Biochemist: The target is the siroheme decarboxylase beta subunit from Methanosarcina barkeri.

Target sequence: MDKTDVKLLKLVQDGIPITHSPFKGFASELGISEQEVVDRLKNLQKAGKIRRFAASIGHRAIGITANAMCVWNVPDEQIETVGNIMAEFPEVTHCYERPRYPDWPYNLFTMVHSYTPEDCEKVAVRISEATGIRDYTLFFSEREFKKTGVRL

Starting minibinder: SSRIYLILFDDPEPTRQEVWNEFMGTLEQAMELVDEDPEFAENFDVDKAIYAFIRIAKGELSNDEIEEASTDLALDILEALSKSSQQ

In silico complex, binder last:
């Protein structure tokens, strides 16, 4: 790890912006190309200096801390109708149709946000009642309000 | 606004819950970008990202493999943002 790599890590320690040309500012500050910034980060990862990359969502409204990906097995002929009903729920922020896979019958994916996992389950029950779709599963995650970044 | 963070090897070994939460947060960011940014959407493979989610949900990935999937997803986001700006 050379002096330029150390400067690069210090510059990126508060995160890489999720915006177009995300490496431009770092490249300008270091006096190197954007491609060299990318190459150096990849080499640091290969060398075992960077373990992983992860997104951190910025500040959220107080009280919305539960998140679930809800996956649904919807007959193909009903997909458009069911998707339109699901999109009317304010707790649903994303609604995607995707192909089924072996041992995975679910073809419709919704992100559901609420205050508790129990509230997400109640939302899924309301969606199930409104659509008539009974074959679904929830996959819960917890949103971290702020993630610890790299410190050098 | 949201950012992509680096985690160094000096940090403690993550739990399965921690790597899962990181993957899901990164996936949500990607899905928001696909919905809101057509230029990003043209350069990002959402099917790859959803397939990774499916493999994790089916219990097919170890903790190390989930970490790798989360990193691949984060790097795919950055690559798509780089490509769309360089049109």
């Amino acid at each position: 790890m050379d002096k330029t790599d150390v400067k690069l890590l210090k510059l990126v320690q508060d995160g890489i912006p999720i915006t177009h040309s995300p490496f431009k500012g770092f490249a300008s500050e270091l006096g190197i190309s954007e491609q060299e910034v990318v190459d150096r980060l990849k080499n640091l990862q290969k060398a075992g200096k960077i373990r992983r990359f992860a997104a951190s969502i910025g500040h959220r409204a107080i009280g919305i801390t539960a998140n679930a990906m809800c996956v649904w097995n919807v007959p193909d002929e009903q997909i458009e109708t069911v998707g339109n009903i699901m999109a009317e729920f304010p707790e649903v922020t994303h609604c995607y149709e995707r192909p089924r896979y072996p041992d995975w019958p679910y073809n419709l994916f919704t992100m559901v946000h609420s205050y508790t996992p129990e509230d997400c389950e109640k939302v899924a029950v309301r969606i199930s009642e409104a659509t008539g779709i009974r074959d679904y599963t929830l996959f819960f995650s917890e949103r971290e309000f702020k993630k610890t970044g790299v410190r050098l | 606004s949201s950012r992509i963070y680096l985690i160094l090897f000096d940090d403690p070994e993550p739990t399965r819950q921690e790597v899962w939460n990181e993957f899901m947060g990164t996936l949500e960011q990607a899905m928001e970008l696909v919905d809101e940014d057509p230029e990003f959407a043209e350069n990002f493979d959402v099917d790859k990202a959803i397939y990774a989610f499916i493999r994790i949900a089916k219990g097919e990935l170890s903790n190390d493999e989930i970490e790798e999937a989360s990193t691949d997803l984060a790097l795919d986001i950055l690559e798509a943002l780089s490509k769309s700006s360089q049109q």

Structural biologist: All structures and outcomes here come from comparing computed predictions, not from measurements.

Biochemist: The first candidate has E to W at position 22, T to V at 26 and T to V at 71. These binder helix residues originally form a salt bridge with target R52 and hydrogen bonds to the target backbone at A55 and F53, respectively. What is the predicted binding consequence?

Structural biologist: None. Greasy contacts replace those polar bonds, perhaps an even trade. The start remains the running best.

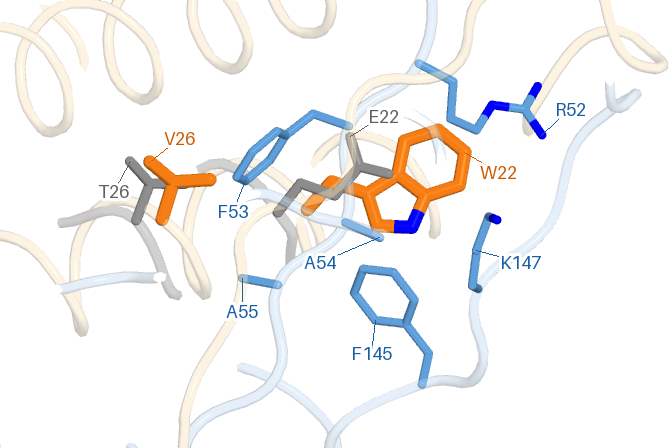
E to W at position 22 and T to V at 26 near target R52, F53 and A55, with old side chains gray, new ones orange and target residues blue. Here and below, any dashes link polar atoms that lie close in one sampled model; a bond that most other predictions lack is treated as absent in the text.

Biochemist: Take P to Q at loop position 14, which touches target R51 and R52, and I to M at helix position 77, which has no steady partner. Does this outperform the running best?

Structural biologist: No, they are predicted to perform alike. Binder Q14 keeps only target R52, while binder M77 reaches target I18, possibly compensating.

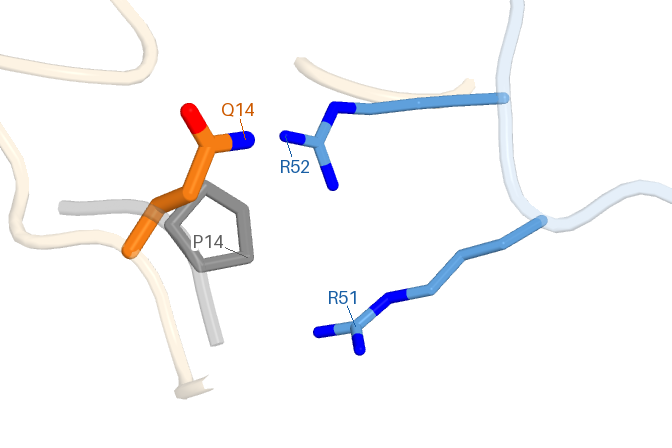
P to Q at position 14 beside target R51 and R52.

Biochemist: Is affinity gained or lost with I to Y at strand position 4, against target I18 and F53 through A55, plus M to Y at helix position 31, against target M69, H94, Y96 and M111?

Structural biologist: Neither, in the prediction. The tyrosines lose target A54 and Y96, but strand pairing survives, which may suffice.

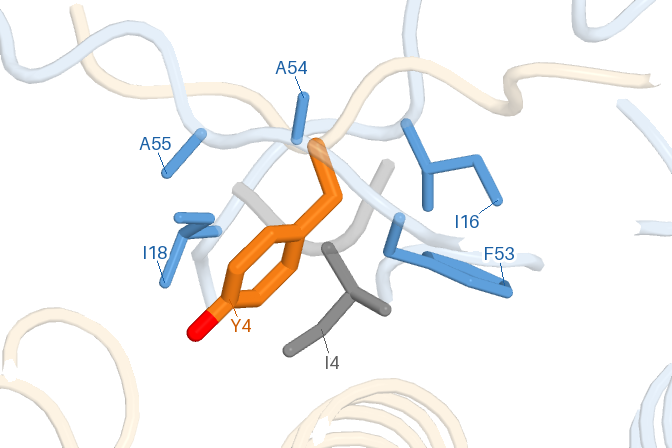
I to Y at position 4 among target I16, I18 and F53.

Biochemist: Binder L27 grazes target M69, and binder D47 pairs with target R98. With only L to V at position 27 and D to E at 47, both helical, would binding stay the same?

Structural biologist: No, it is predicted to decrease. Both interactions persist, so these contacts don't explain it.

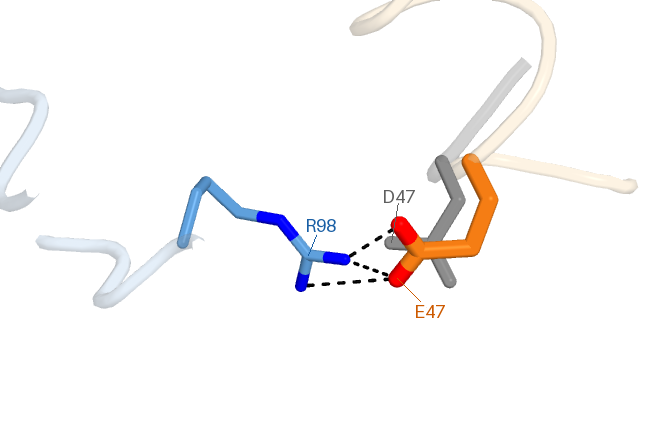
D to E at position 47 beside target R98.

Biochemist: Consider M to L at position 31 with F to I at 53, whose third-helix ring meets target M69, V71, W104, F109 and F139. The predicted effect?

Structural biologist: Decline. Binder I53 keeps only target M69, and binder L31 touches target H94 and F109. Thinner packing from the combined substitutions may be responsible.

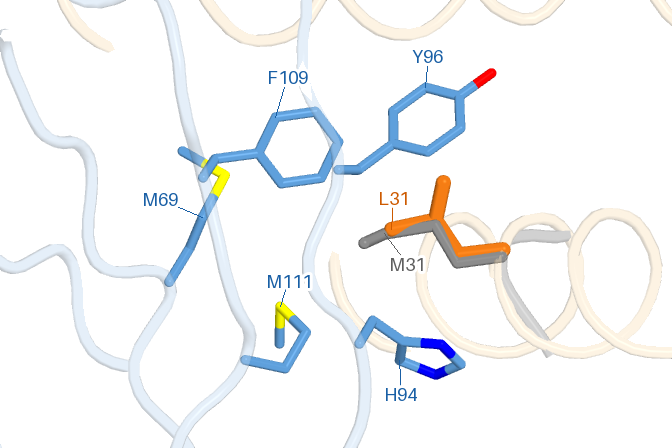
M to L at position 31 among target M69, H94, Y96 and F109.

Biochemist: Next are I to S at position 7, G to D at 25 and S to I at 70. Binder I7 pairs with the target backbone at R51 and R52; helix positions 25 and 70 skim target I57 and A54, respectively. Does this beat the running best?

Structural biologist: Yes, it is predicted to, and all three carry forward. Strand pairing holds, binder D25 forms salt bridges with target R60 and R143, and binder I70 rests on target A54. Charge matching and added packing plausibly help, though neither is isolated.

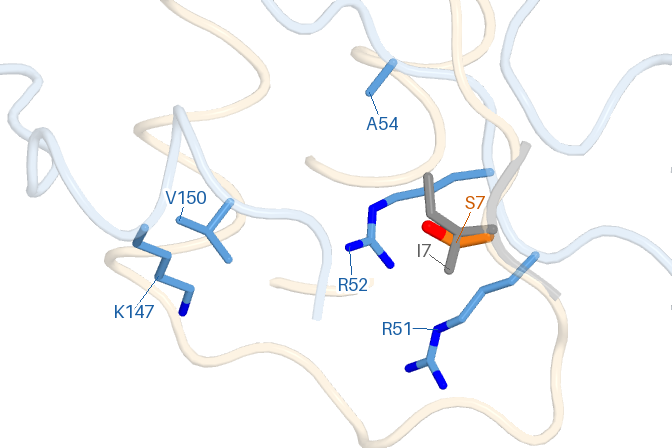
I to S at position 7 beside target R51 and R52.

Biochemist: Does affinity rise or fall with V to L at position 46 and S to Q at 82? The old helix residues only brush the target, the valine at R98, the serine at P22 and F23.

Structural biologist: Predicted affinity rises, and both are kept. Binder L46 lies against target Y96 and R98, and binder Q82 hydrogen-bonds to target E34. Longer side chains seem to close gaps.

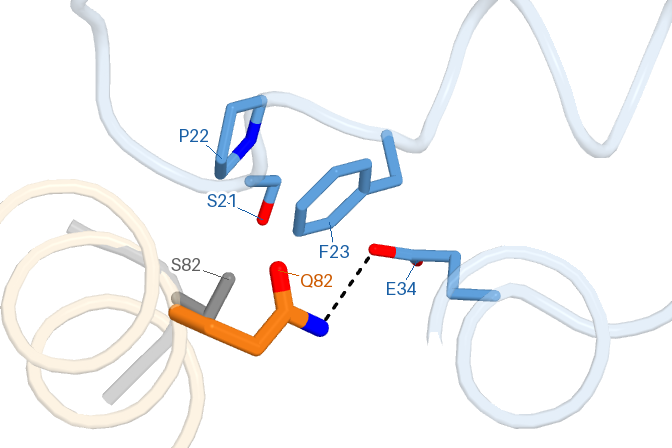
S to Q at position 82 near target P22, F23 and E34.

Biochemist: Would binding hold with S to D at position 7, L to I at 27 and E to Q at 28? The first two touch target R52 and, faintly, M69; binder E28, in the first helix, bonds with target R60, R143, N67 and H113.

Structural biologist: No, modelled binding weakens. Binder D7 gains a salt bridge to target R52, but binder I27 has no steady contact and Q28 forms no salt bridges. Losing charge beside the target's arginines is a likely cost.

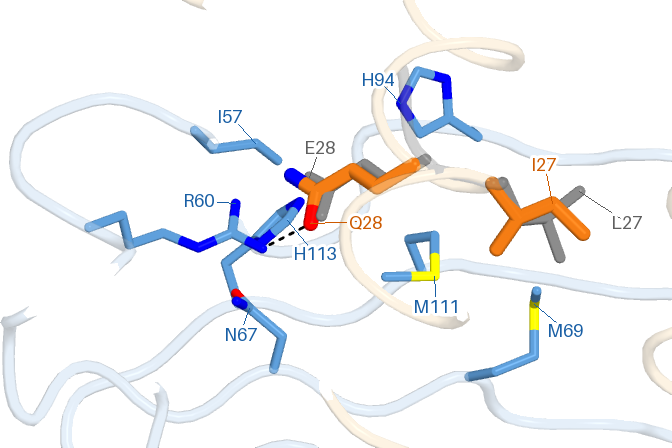
E to Q at position 28 and L to I at 27 near target R60, N67 and H113.

Biochemist: Now T to W at position 26, E to R at 67 and Q to R at 82. The old residues bond, in order, with target A55, the R51 and R52 pair, and E34. A verdict on the prediction?

Structural biologist: Decline. Binder W26 and R82 find new hydrogen bonds, but R67, in the binder's fourth helix, trades salt bridges for a like charge near target R51, suggesting repulsion.

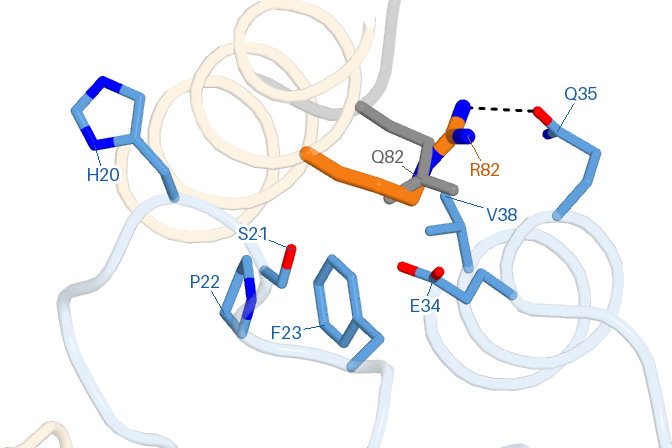
Q to R at position 82 near target F23, E34 and Q35.

Biochemist: Does M to L at position 31, which contacts target M69, H94 and Y96, outperform the running best when joined by Q to S at 82, the partner of target E34?

Structural biologist: No, it is predicted to underperform slightly. The leucine loses target M69 and the serine loses target E34; shorter reach at either site could matter.

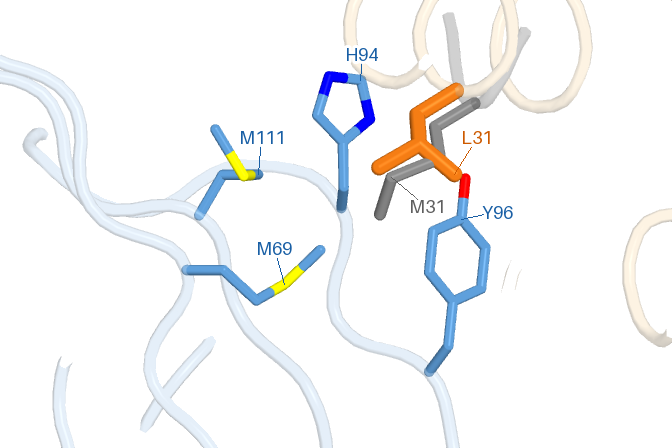
M to L at position 31 among target M69, H94 and Y96.

Biochemist: Which way does affinity move with I to F at position 4, on the target's F53 to A55 strand, and Y to T at helix position 51, on target Y101?

Structural biologist: Downward, by prediction. Binder F4 loses target F53 and A54, while binder T51 exchanges target Y101 for a hydrogen bond to target R98. Lost packing may outweigh that bond.

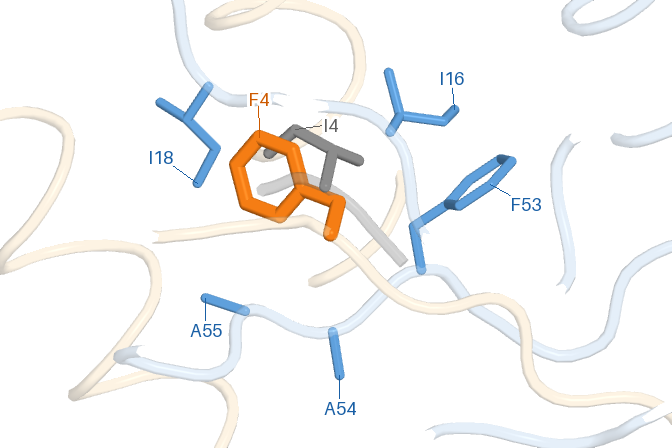
I to F at position 4 among target I18, F53, A54 and A55.

Biochemist: Binder F53 and I54 both press against target W104 and F109. With just F to I at position 53 and I to V at 54, would binding remain the same?

Structural biologist: Yes, about the same is expected. Binder V54 keeps its partners, but binder I53 touches only target M69. The contacts don't explain this tolerance, which cautions against blaming position 53 alone for the earlier decline.

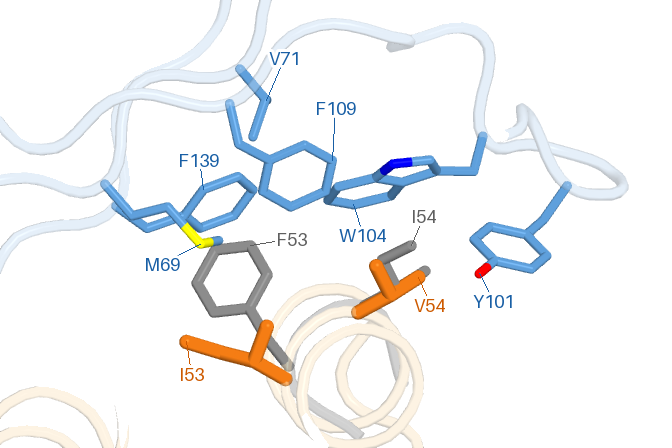
F to I at position 53 and I to V at 54 near target M69, W104 and F109.

Biochemist: Take S to A at position 7, T to S at 71 and S to A at 84, which contact target R52, the F53 backbone and H20, respectively. The predicted consequence?

Structural biologist: None. All three keep those partners, probably because small replacements preserve the same hydrogen bonds.

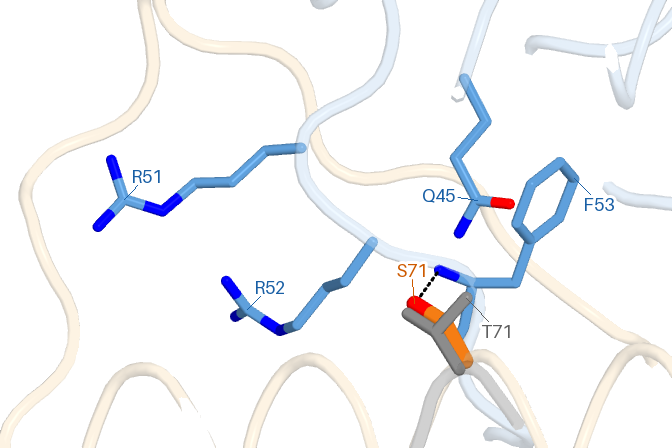
T to S at position 71 near target Q45 and F53.

Biochemist: Consider three helix substitutions: N to H at position 21, Y to L at 51 and L to Y at 81. The asparagine bonds to target S141 and E142, the tyrosine touches target Y101, and the leucine meets target I18, T19 and P22. Does this candidate do better?

Structural biologist: No, it is predicted to do worse. Binder H21 loses target E142 but gains I57, binder L51 keeps its partner, and binder Y81 adds target H20. Contacts lost around binder positions 8 and 9 might contribute, but the cause is unclear.

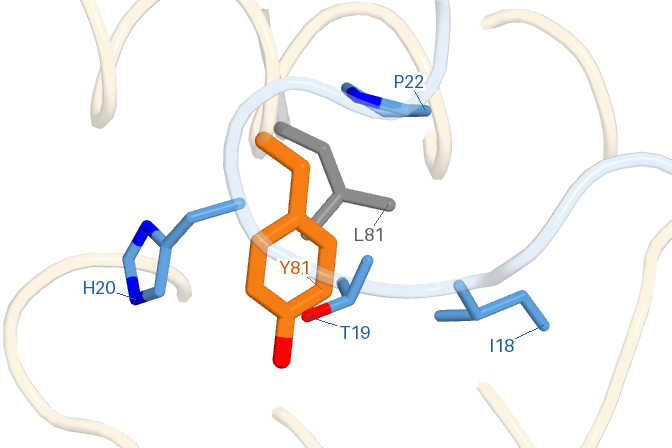
L to Y at position 81 among target I18, T19, H20 and P22.

Biochemist: Is affinity gained or lost with S to N at position 2, loosely near target I57 and G58, and Y to I at strand position 5, against target D14, G15 and S56?

Structural biologist: Gained, in the prediction, and both carry forward. Binder N2 hydrogen-bonds to the target's G58 backbone, and binder I5 touches target S56 and T148. An anchored terminus and a strand-favoring branched residue may steady the pairing.

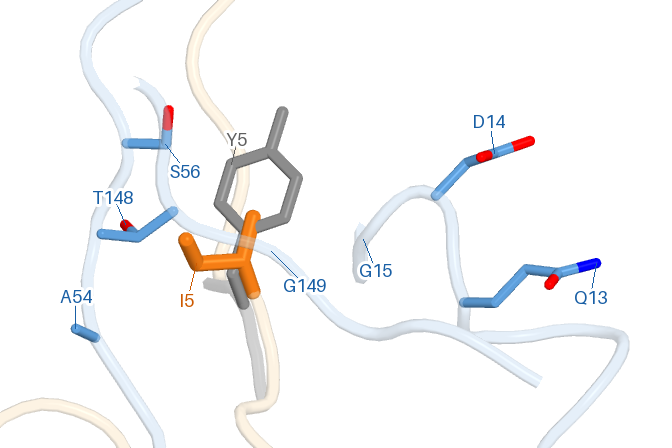
Y to I at position 5 near target D14, S56 and T148.

Biochemist: Would binding be unchanged by M to I at position 24, F to W at 53 and T to W at 71? They currently meet the target around M69, M111 and S141, around W104, and at Q45 and the F53 backbone, respectively.

Structural biologist: No, it is expected to decrease. Binder I24 retains only target M111, binder W53 keeps its partners, and binder W71 gains packing but loses its hydrogen bond. Either loss, or the added bulk, could hurt.

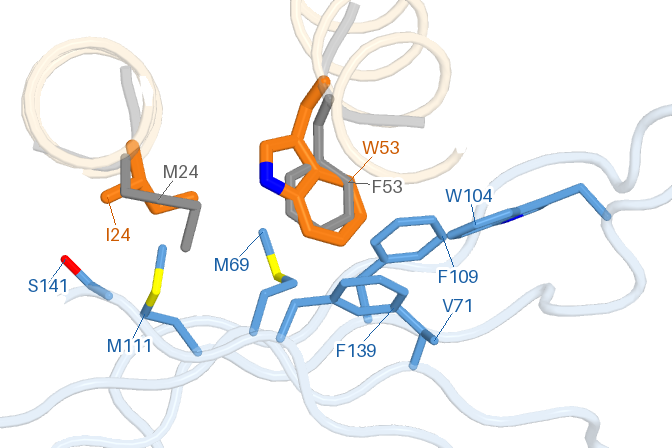
F to W at position 53 and M to I at 24 near target M69, W104 and M111.

Biochemist: Now Q to Y at helix position 29, touching target I18 and A55, and I to R at 70, touching target A54. Your prediction?

Structural biologist: Decline. Binder Y29 swaps target A55 for I57, and binder R70 approaches target R51 and R52, again suggesting charge repulsion.

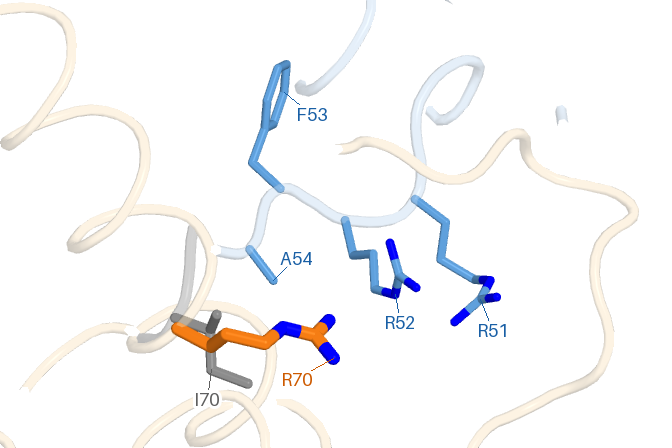
I to R at position 70 near target R51, R52 and A54.

Biochemist: Take F to G at loop position 9, T to S at 71 and S to G at 85. The old residues contact the target at K49, at Q45 and F53, and at H20 and S21. Does this outperform the running best?

Structural biologist: Yes, slightly, by prediction, so all three stay. Binder G9 keeps its backbone bond, G85 nearly lets go, and S71 adds a hydrogen bond to target Q45. That bond may help, though the same serine appeared in a neutral candidate.

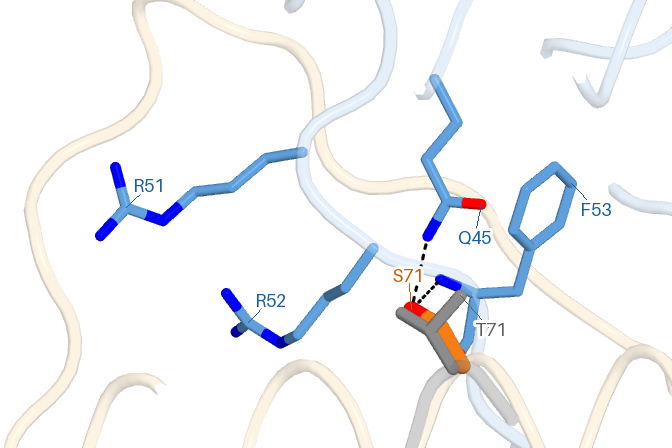
T to S at position 71 beside target Q45 and F53.

Biochemist: Which design is best overall?

Structural biologist: That one, with a confidently modelled interface and far better predicted binding than the start: SNRIILSLGDDPEPTRQEVWNEFMDTLEQAMELVDEDPEFAENFDLDKAIYAFIRIAKGELSNDEIEEAISDLALDILEALQKSGQQ

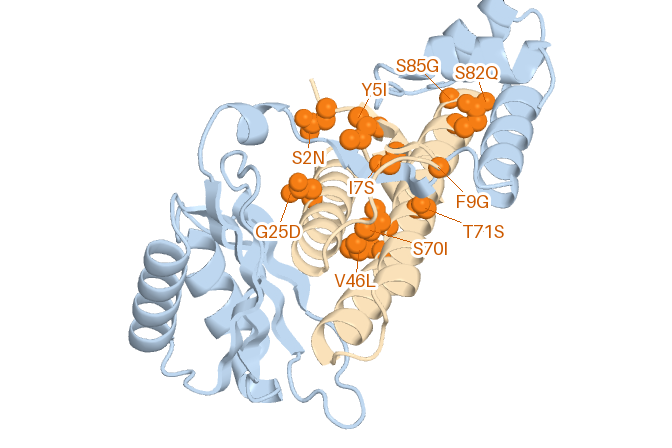
The whole final complex, with the target pale blue, the binder pale orange and side chains differing from the start as orange spheres.

Biochemist: What does this target want from a binder?

Structural biologist: The predictions favor a binder strand at positions 3 to 7 paired with the target backbone at I16 and along R51 to S56, with aliphatic side chains at 4 to 6 and asparagine at 2. They favor acidic binder residues at 22 and 67 around target R51 and R52, at 25 and 28 facing target R60 and R143, and at 47 facing target R98.

Hydrophobic binder residues at 24, 31, 46, 50, 53 and 54 cover the target's M69, Y96, W104 and F109 surface, while those at 70, 78 and 81 cover target A54 and the P22 region. A small hydroxyl at binder position 71 and glutamine at 82 supply hydrogen bonds.

Because substitutions come in groups, individual preferences remain inferences. Still, the predictions argue against positive charge at binder positions 67 and 70, neutralizing 28, and replacing the methionines at 24 and 31 with branched side chains.